# A nanobody against an HptB-dependent anti anti-sigma factor

The target was the HptB-dependent secretion and biofilm anti anti-sigma factor from Marinagarivorans.

Target sequence, possibly one domain of the protein: MIVEERENGKFILVLDDVFDFKRVEEFRACYEGISLEKSKEVSIDFTHTRYMDSSALGMLLNVKNYFKSSSATIKIVSVNEQIRKILTISRFDQRFVIE

Starting nanobody, numbered sequentially rather than by an antibody scheme: QVQLVESGGRLVQTGGSLRLSCAASGDTGSIYSMGWFRQAPGKEREFVAAINWSGGKTYYADSVAGRFTISRDNAKNTVALQMNSLKPEDTAIYYCAANARDSSGRISRYWGQGTQVTVSS

All structures and binding effects described here were predicted by computation, and none was measured.

## CDR2 and CDR3 on helix and strand

The N52L+I107L variant was predicted to bind the target better than the starting design. In CDR2, N52 had hydrogen-bonded to the backbone of the target's helical A29, whereas L52 lay against target G33. Glycine leaves a helix surface exposed, which may suit a nonpolar neighbor. In CDR3, I107 had packed against target strand residues V3 and E5, and leucine, which branches farther from the backbone, met E4 and E5. Neither change could be credited alone, and both passed into the current lead.

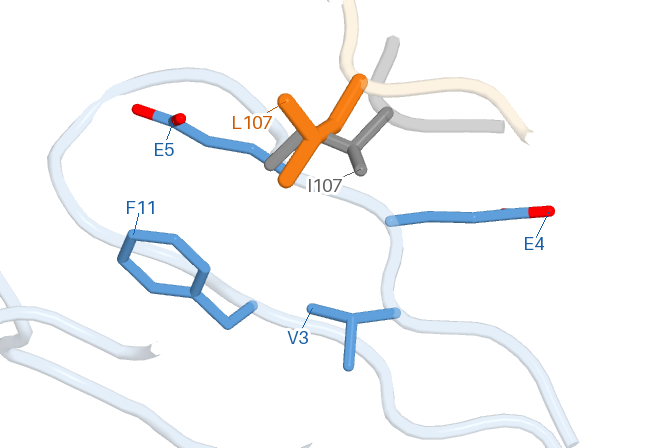
I107L near target V3, E4, E5 and F11, with the old side chain gray, the new one orange and target residues blue. The close-ups each come from a single predicted structure, whose polar contacts are dashed; a bond that most other predictions lack is treated as absent in the text.

Predicted affinity after L52S+R106Y was greatly reduced. Serine withdrew the nonpolar bulk that had covered target G33. In CDR3, R106 had sat near target R6, so tyrosine might have relieved a repulsion between like charges, but the variant had no dependable placement on the target. The current lead was kept.

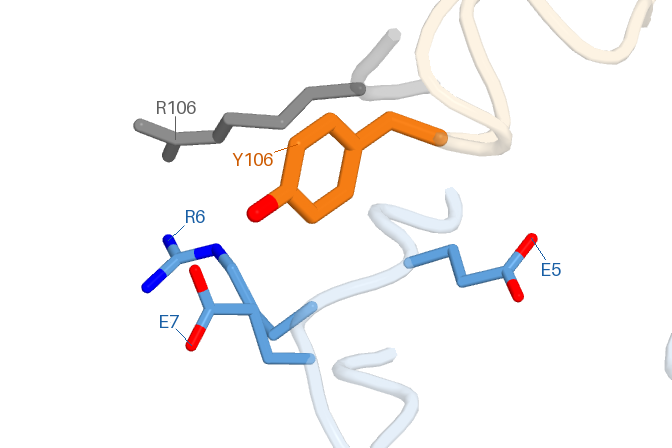
R106Y beside target E5, R6 and E7.

## CDR3 along the N-terminal strand

Calculations indicated that G55S+R109N was roughly neutral toward complex formation. CDR2 position 55 made no lasting contact as either glycine or serine. In CDR3, N109 preserved the arginine's hydrogen bond to the backbone of target M1 and its packing against target I2, suggesting that neither required a long, charged side chain. Binder N99 also gained a hydrogen bond to the backbone of target V3, without evident benefit. The changes were not carried forward.

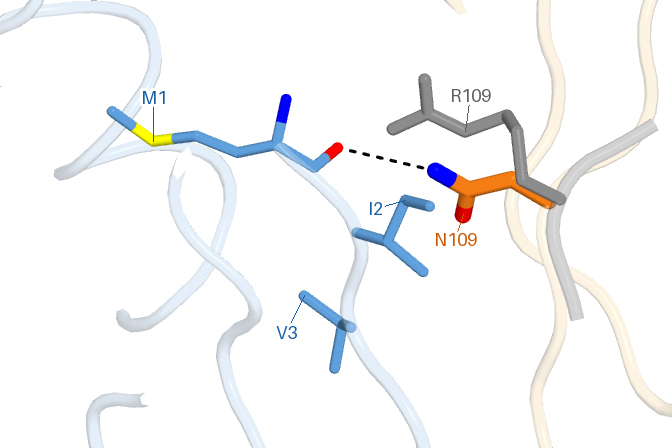
R109N near target M1, I2 and V3.

Under N99H+R109P, predicted binding was better. CDR3 residue N99 had lacked a steady contact in the current lead, but H99 both packed against target V3 and hydrogen-bonded to its backbone, as a flat ring with polar nitrogens can. P109 gave up the bond to target M1 while staying against I2. Proline offers a compact nonpolar surface and may also have stiffened the loop. Both changes joined the current lead, their separate contributions unresolved.

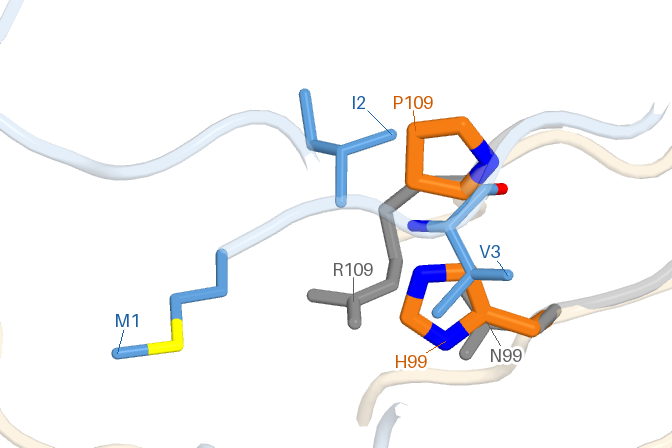
N99H and R109P alongside target M1, I2 and V3.

R106S+L107M left the nanobody a far weaker predicted binder, with no reliable bound arrangement. In the current lead, R106 packed against target R6, and L107 against target V3. Serine removed most of the first side chain, while methionine made the second more flexible. Either could have loosened the hold of CDR3 on the strand, and neither was kept.

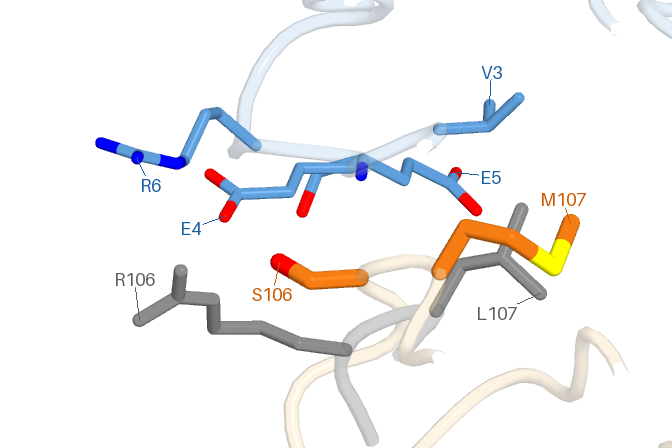
R106S and L107M laid onto the earlier pose, near target V3, E4, E5 and R6.

The L107N+S108N variant was predicted to bind much worse and was set aside. Asparagine is close to leucine in size, but it put a polar amide where a hydrocarbon had met target V3. Neighboring binder S108 had only grazed that valine. Lost nonpolar packing was a plausible cause, though the modelled complex was too uncertain to confirm it.

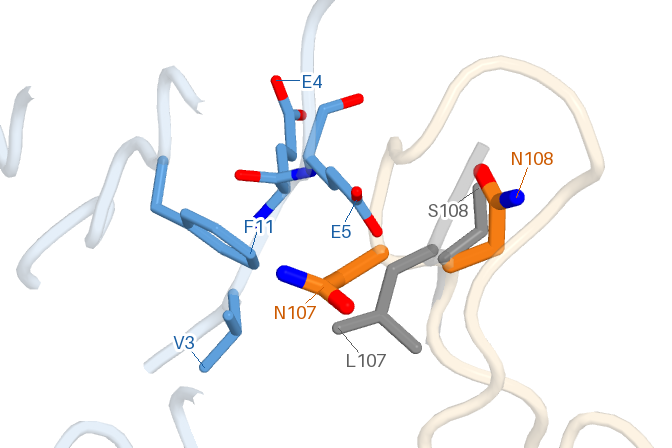
L107N and S108N superimposed on the earlier pose, with target V3, E4, E5 and F11.

Computed affinity after L107W+P109I fell sharply, and no convincing complex emerged. Both replacements were hydrophobic, so nonpolar character alone did not suffice. Tryptophan may have been too large for leucine's place against target V3, or isoleucine may have cost the loop the restraint that proline provided beside target I2. The current lead stood.

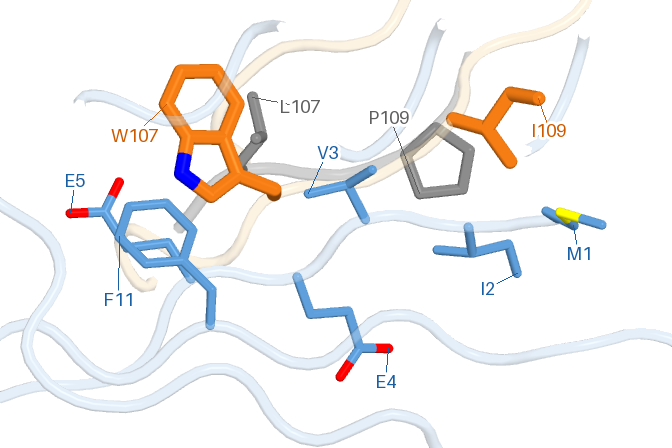
L107W and P109I placed on the earlier pose, along target M1 to E5 and F11.

## Tyrosines and arginines across the interface

Calculations indicated that Y59M+H99I strongly disfavored complex formation. CDR2 residue Y59 had lain across target helix residues E25, R28, A29 and E32, and had hydrogen-bonded to E32. Methionine offered neither its ring nor its hydroxyl, and the isoleucine side chain could not reproduce the bond from H99 to the backbone of target V3. With helix and strand contacts altered together, the variant found no settled position and was dropped.

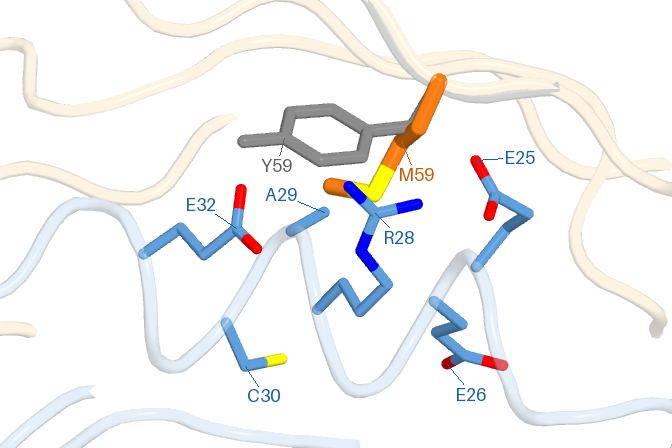
Y59M overlaid on the earlier pose, facing target E25, R28, A29 and E32.

Under Y32L+R101H, modelled binding was far worse. In CDR1, binder Y32 had hydrogen-bonded to the backbone of target C30, G33 and I34 while packing against the latter two. Leucine has no polar side-chain group to do this. In CDR3, R101 had formed a salt bridge with target E5, which the shorter, mostly neutral histidine was unlikely to sustain. No trustworthy pose distinguished these explanations, and the changes were discarded.

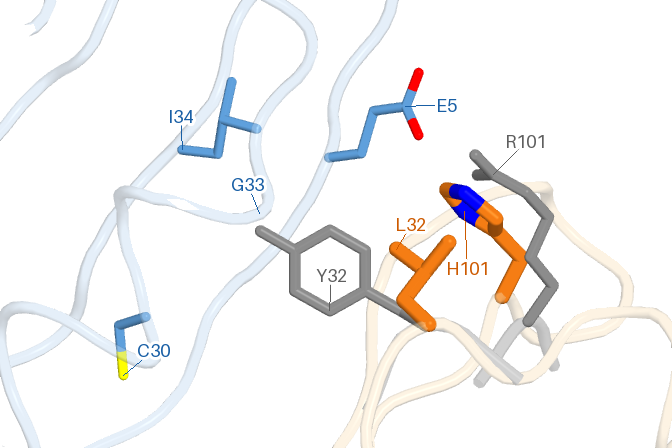
Y32L and R101H laid onto the earlier pose, with target E5, C30, G33 and I34.

Y59G+L107F made the nanobody a much weaker predicted binder, without a credible pose. Glycine removed the whole side chain that had covered the target helix and bonded to its E32. Phenylalanine put a rigid ring where leucine had met target V3. Crowding there was possible, but losing the tyrosine might have been enough by itself. Neither change was retained.

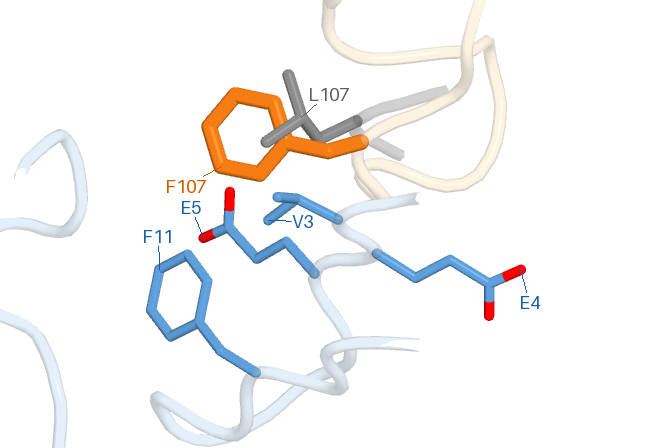
L107F superimposed on the earlier pose, near target V3, E4, E5 and F11.

The Y32L+R101N variant was predicted to bind far worse than the current lead, which stayed in place. Asparagine lacked the reach and charge that had paired R101 with target E5, and leucine again removed the tyrosine's means of bonding to the backbone around target G33. The placement was again uncertain. Because both variants with Y32L also changed R101, they could not show which position mattered more.

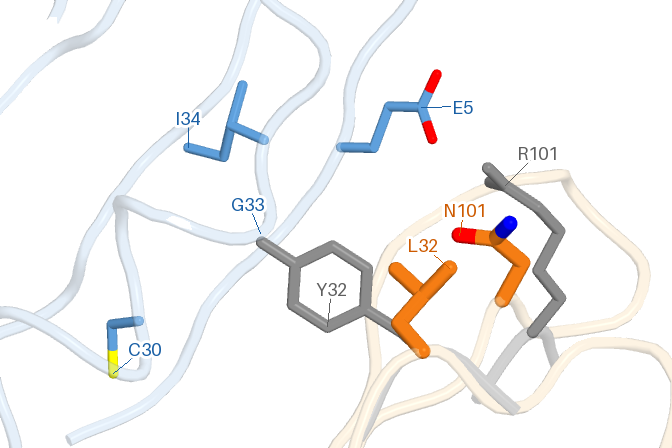
Y32L and R101N placed on the earlier pose, beside target E5, C30, G33 and I34.

Predicted affinity after Y59S+R106L was greatly reduced, and the pair was not adopted. Serine kept a hydroxyl but probably held it too far from target E32, with no ring to cover R28 and A29. Leucine removed both length and charge from the binder residue lying against target R6. As with the other replacements of Y59, no well-defined complex was obtained.

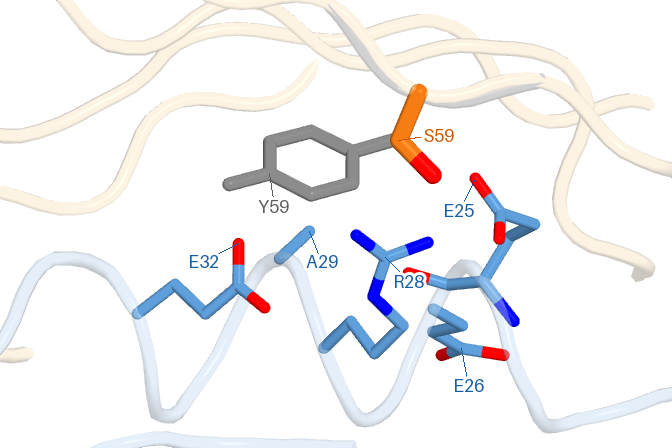
Y59S overlaid on the earlier pose, opposite target E25, E26, R28, A29 and E32.

## CDR2 and the helix around target A29

Calculations indicated that L52Y+R101K strongly disfavored complex formation. The nanobody adopted a different pose, in which Y52 only brushed target C30, whereas L52 had packed against target E32 and G33. K101 kept the positive charge but made no persistent contact in place of the salt bridge to target E5. The larger ring or the loss of arginine's broad hydrogen-bonding group may have prompted the shift. The current lead was unchanged.

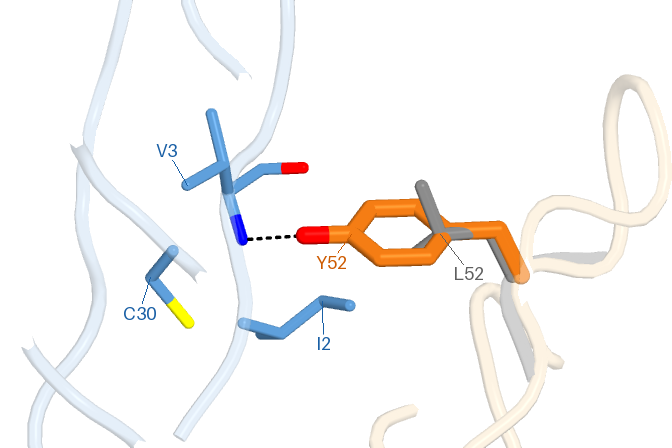
L52Y with the old binder laid onto the new pose, showing target I2, V3 and C30.

Under Y32F+L52I, predicted binding was much worse, although both changes were conservative. Phenylalanine kept the ring of binder Y32 but lacked its hydroxyl, the likely link to the target backbone around G33. Isoleucine moved the branch point of residue 52, possibly spoiling its fit against target E32 and G33. The pose was too doubtful to settle the cause, and both changes were left behind.

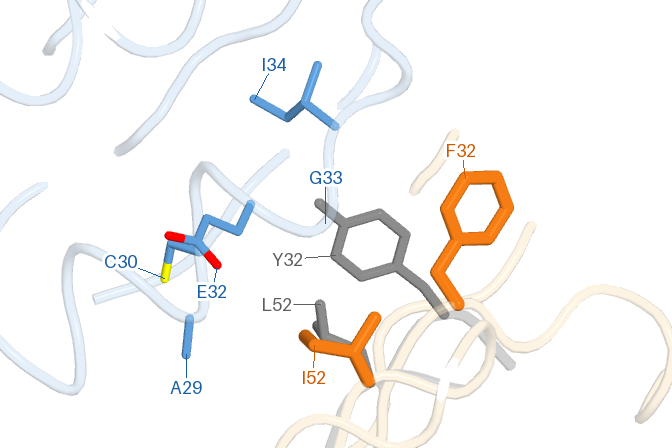
Y32F and L52I near target A29, C30, E32, G33 and I34.

L52D+R106Y left the nanobody a far weaker predicted binder, again lacking a reliable pose. Aspartate introduced a negative charge where leucine had touched target E32, a likely repulsion. Tyrosine displaced the arginine lying against target R6 and removed a positive charge from beside an acidic strand. The variant was not taken further.

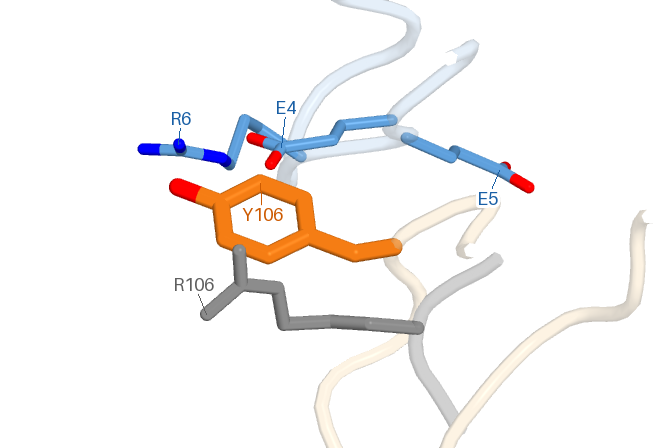
R106Y laid onto the earlier pose, beside target E4, E5 and R6.

The A50W+L52Q variant was predicted to bind better. CDR2 residue A50 had scarcely reached target A29, whereas W50 packed against it, plausibly because so small a target side chain left room for a broad ring. Q52 exchanged leucine's packing against target E32 and G33 for a hydrogen bond to the A29 backbone, the kind of contact N52 had originally made. Farther away, binder P109 gained packing against target E4. The two changes entered the current lead together.

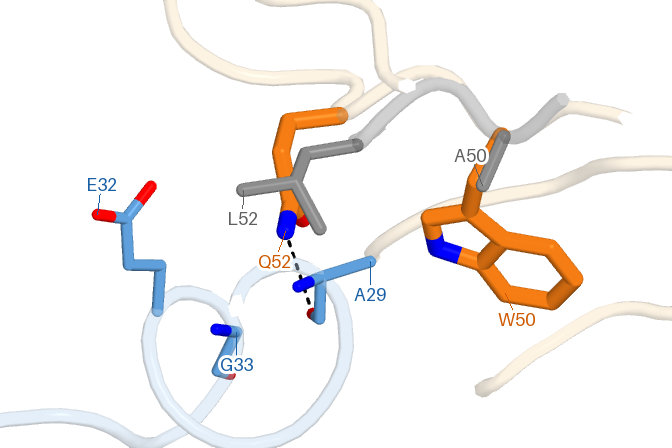
A50W and L52Q facing target A29, E32 and G33.

Predicted affinity after Y32F+W50A was greatly reduced. Binder Y32 no longer had a steady contact in the current lead, and F32 gained packing against target G33, but A50 once more barely reached target A29. CDR3 also rearranged: R106 lost its packing against target E7 and sat near the like-charged R6, while L107 lost its backbone hydrogen bond to target E5 and its contact with F11. A restored salt bridge from R101 to target E5 and packing of framework F37 against target E26 did not compensate. This suggested that W50 helped to seat the whole nanobody, although Y32F could have contributed to the loss. Neither change was kept.

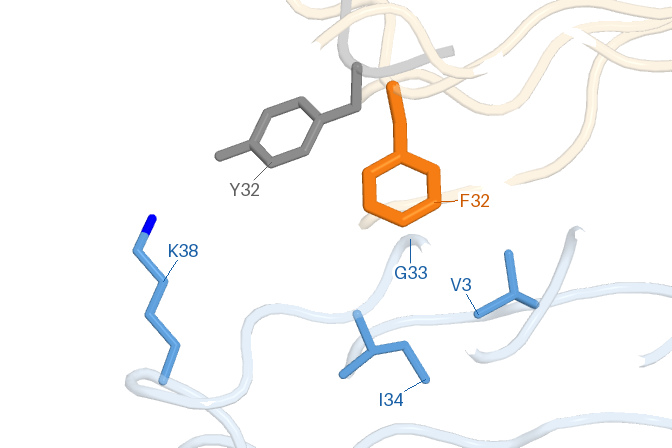
Y32F near target V3, G33, I34 and K38.

## The interface as a whole

The best design carried A50W+N52Q+N99H+I107L+R109P relative to the start. It was predicted to bind far better than the starting nanobody, with a confidently modelled interface.

Its sequence was: QVQLVESGGRLVQTGGSLRLSCAASGDTGSIYSMGWFRQAPGKEREFVAWIQWSGGKTYYADSVAGRFTISRDNAKNTVALQMNSLKPEDTAIYYCAAHARDSSGRLSPYWGQGTQVTVSS

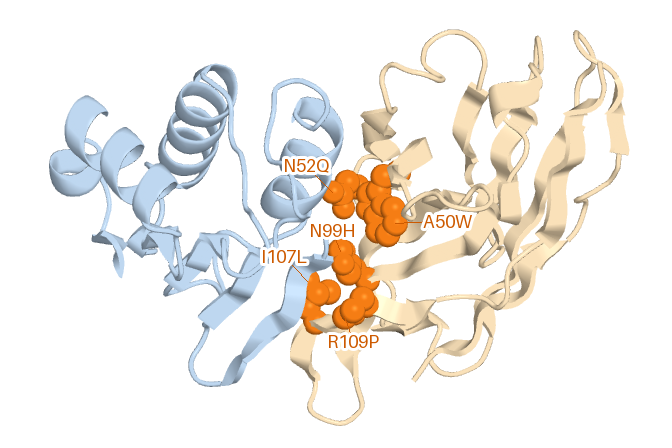
The whole final complex, with the target pale blue, the binder pale orange and side chains that differ from the start as orange spheres.

The predictions favored a binder that engaged helix and strand together. On the helix, they favored broad aromatic side chains: W50 over target A29, and Y59 across target R28, A29 and E32, with a hydrogen bond to E32. Binder Q52 supplied a neutral amide for the A29 backbone, K57 a positive partner for target E32, and framework F47 packing against target E25 and E26.

On the strand, they favored close packing by modestly sized side chains, with H99 against target V3, P109 against target I2 and E4, and L107 against target V3 and F11. The backbone of L107 also hydrogen-bonded to that of target E5. Long, cationic R106 lay along target E5 to E7 and formed a salt bridge with E7.

The predictions argued against replacing Y59 or R106, against polar, aromatic or more flexible substitutes for L107, and against serine, aspartate, tyrosine or isoleucine at position 52. Variants altering binder Y32 or R101 also fared badly, though neither residue was among the best design's steady contacts. Since every variant combined changes, these preferences remained inferences from pairs.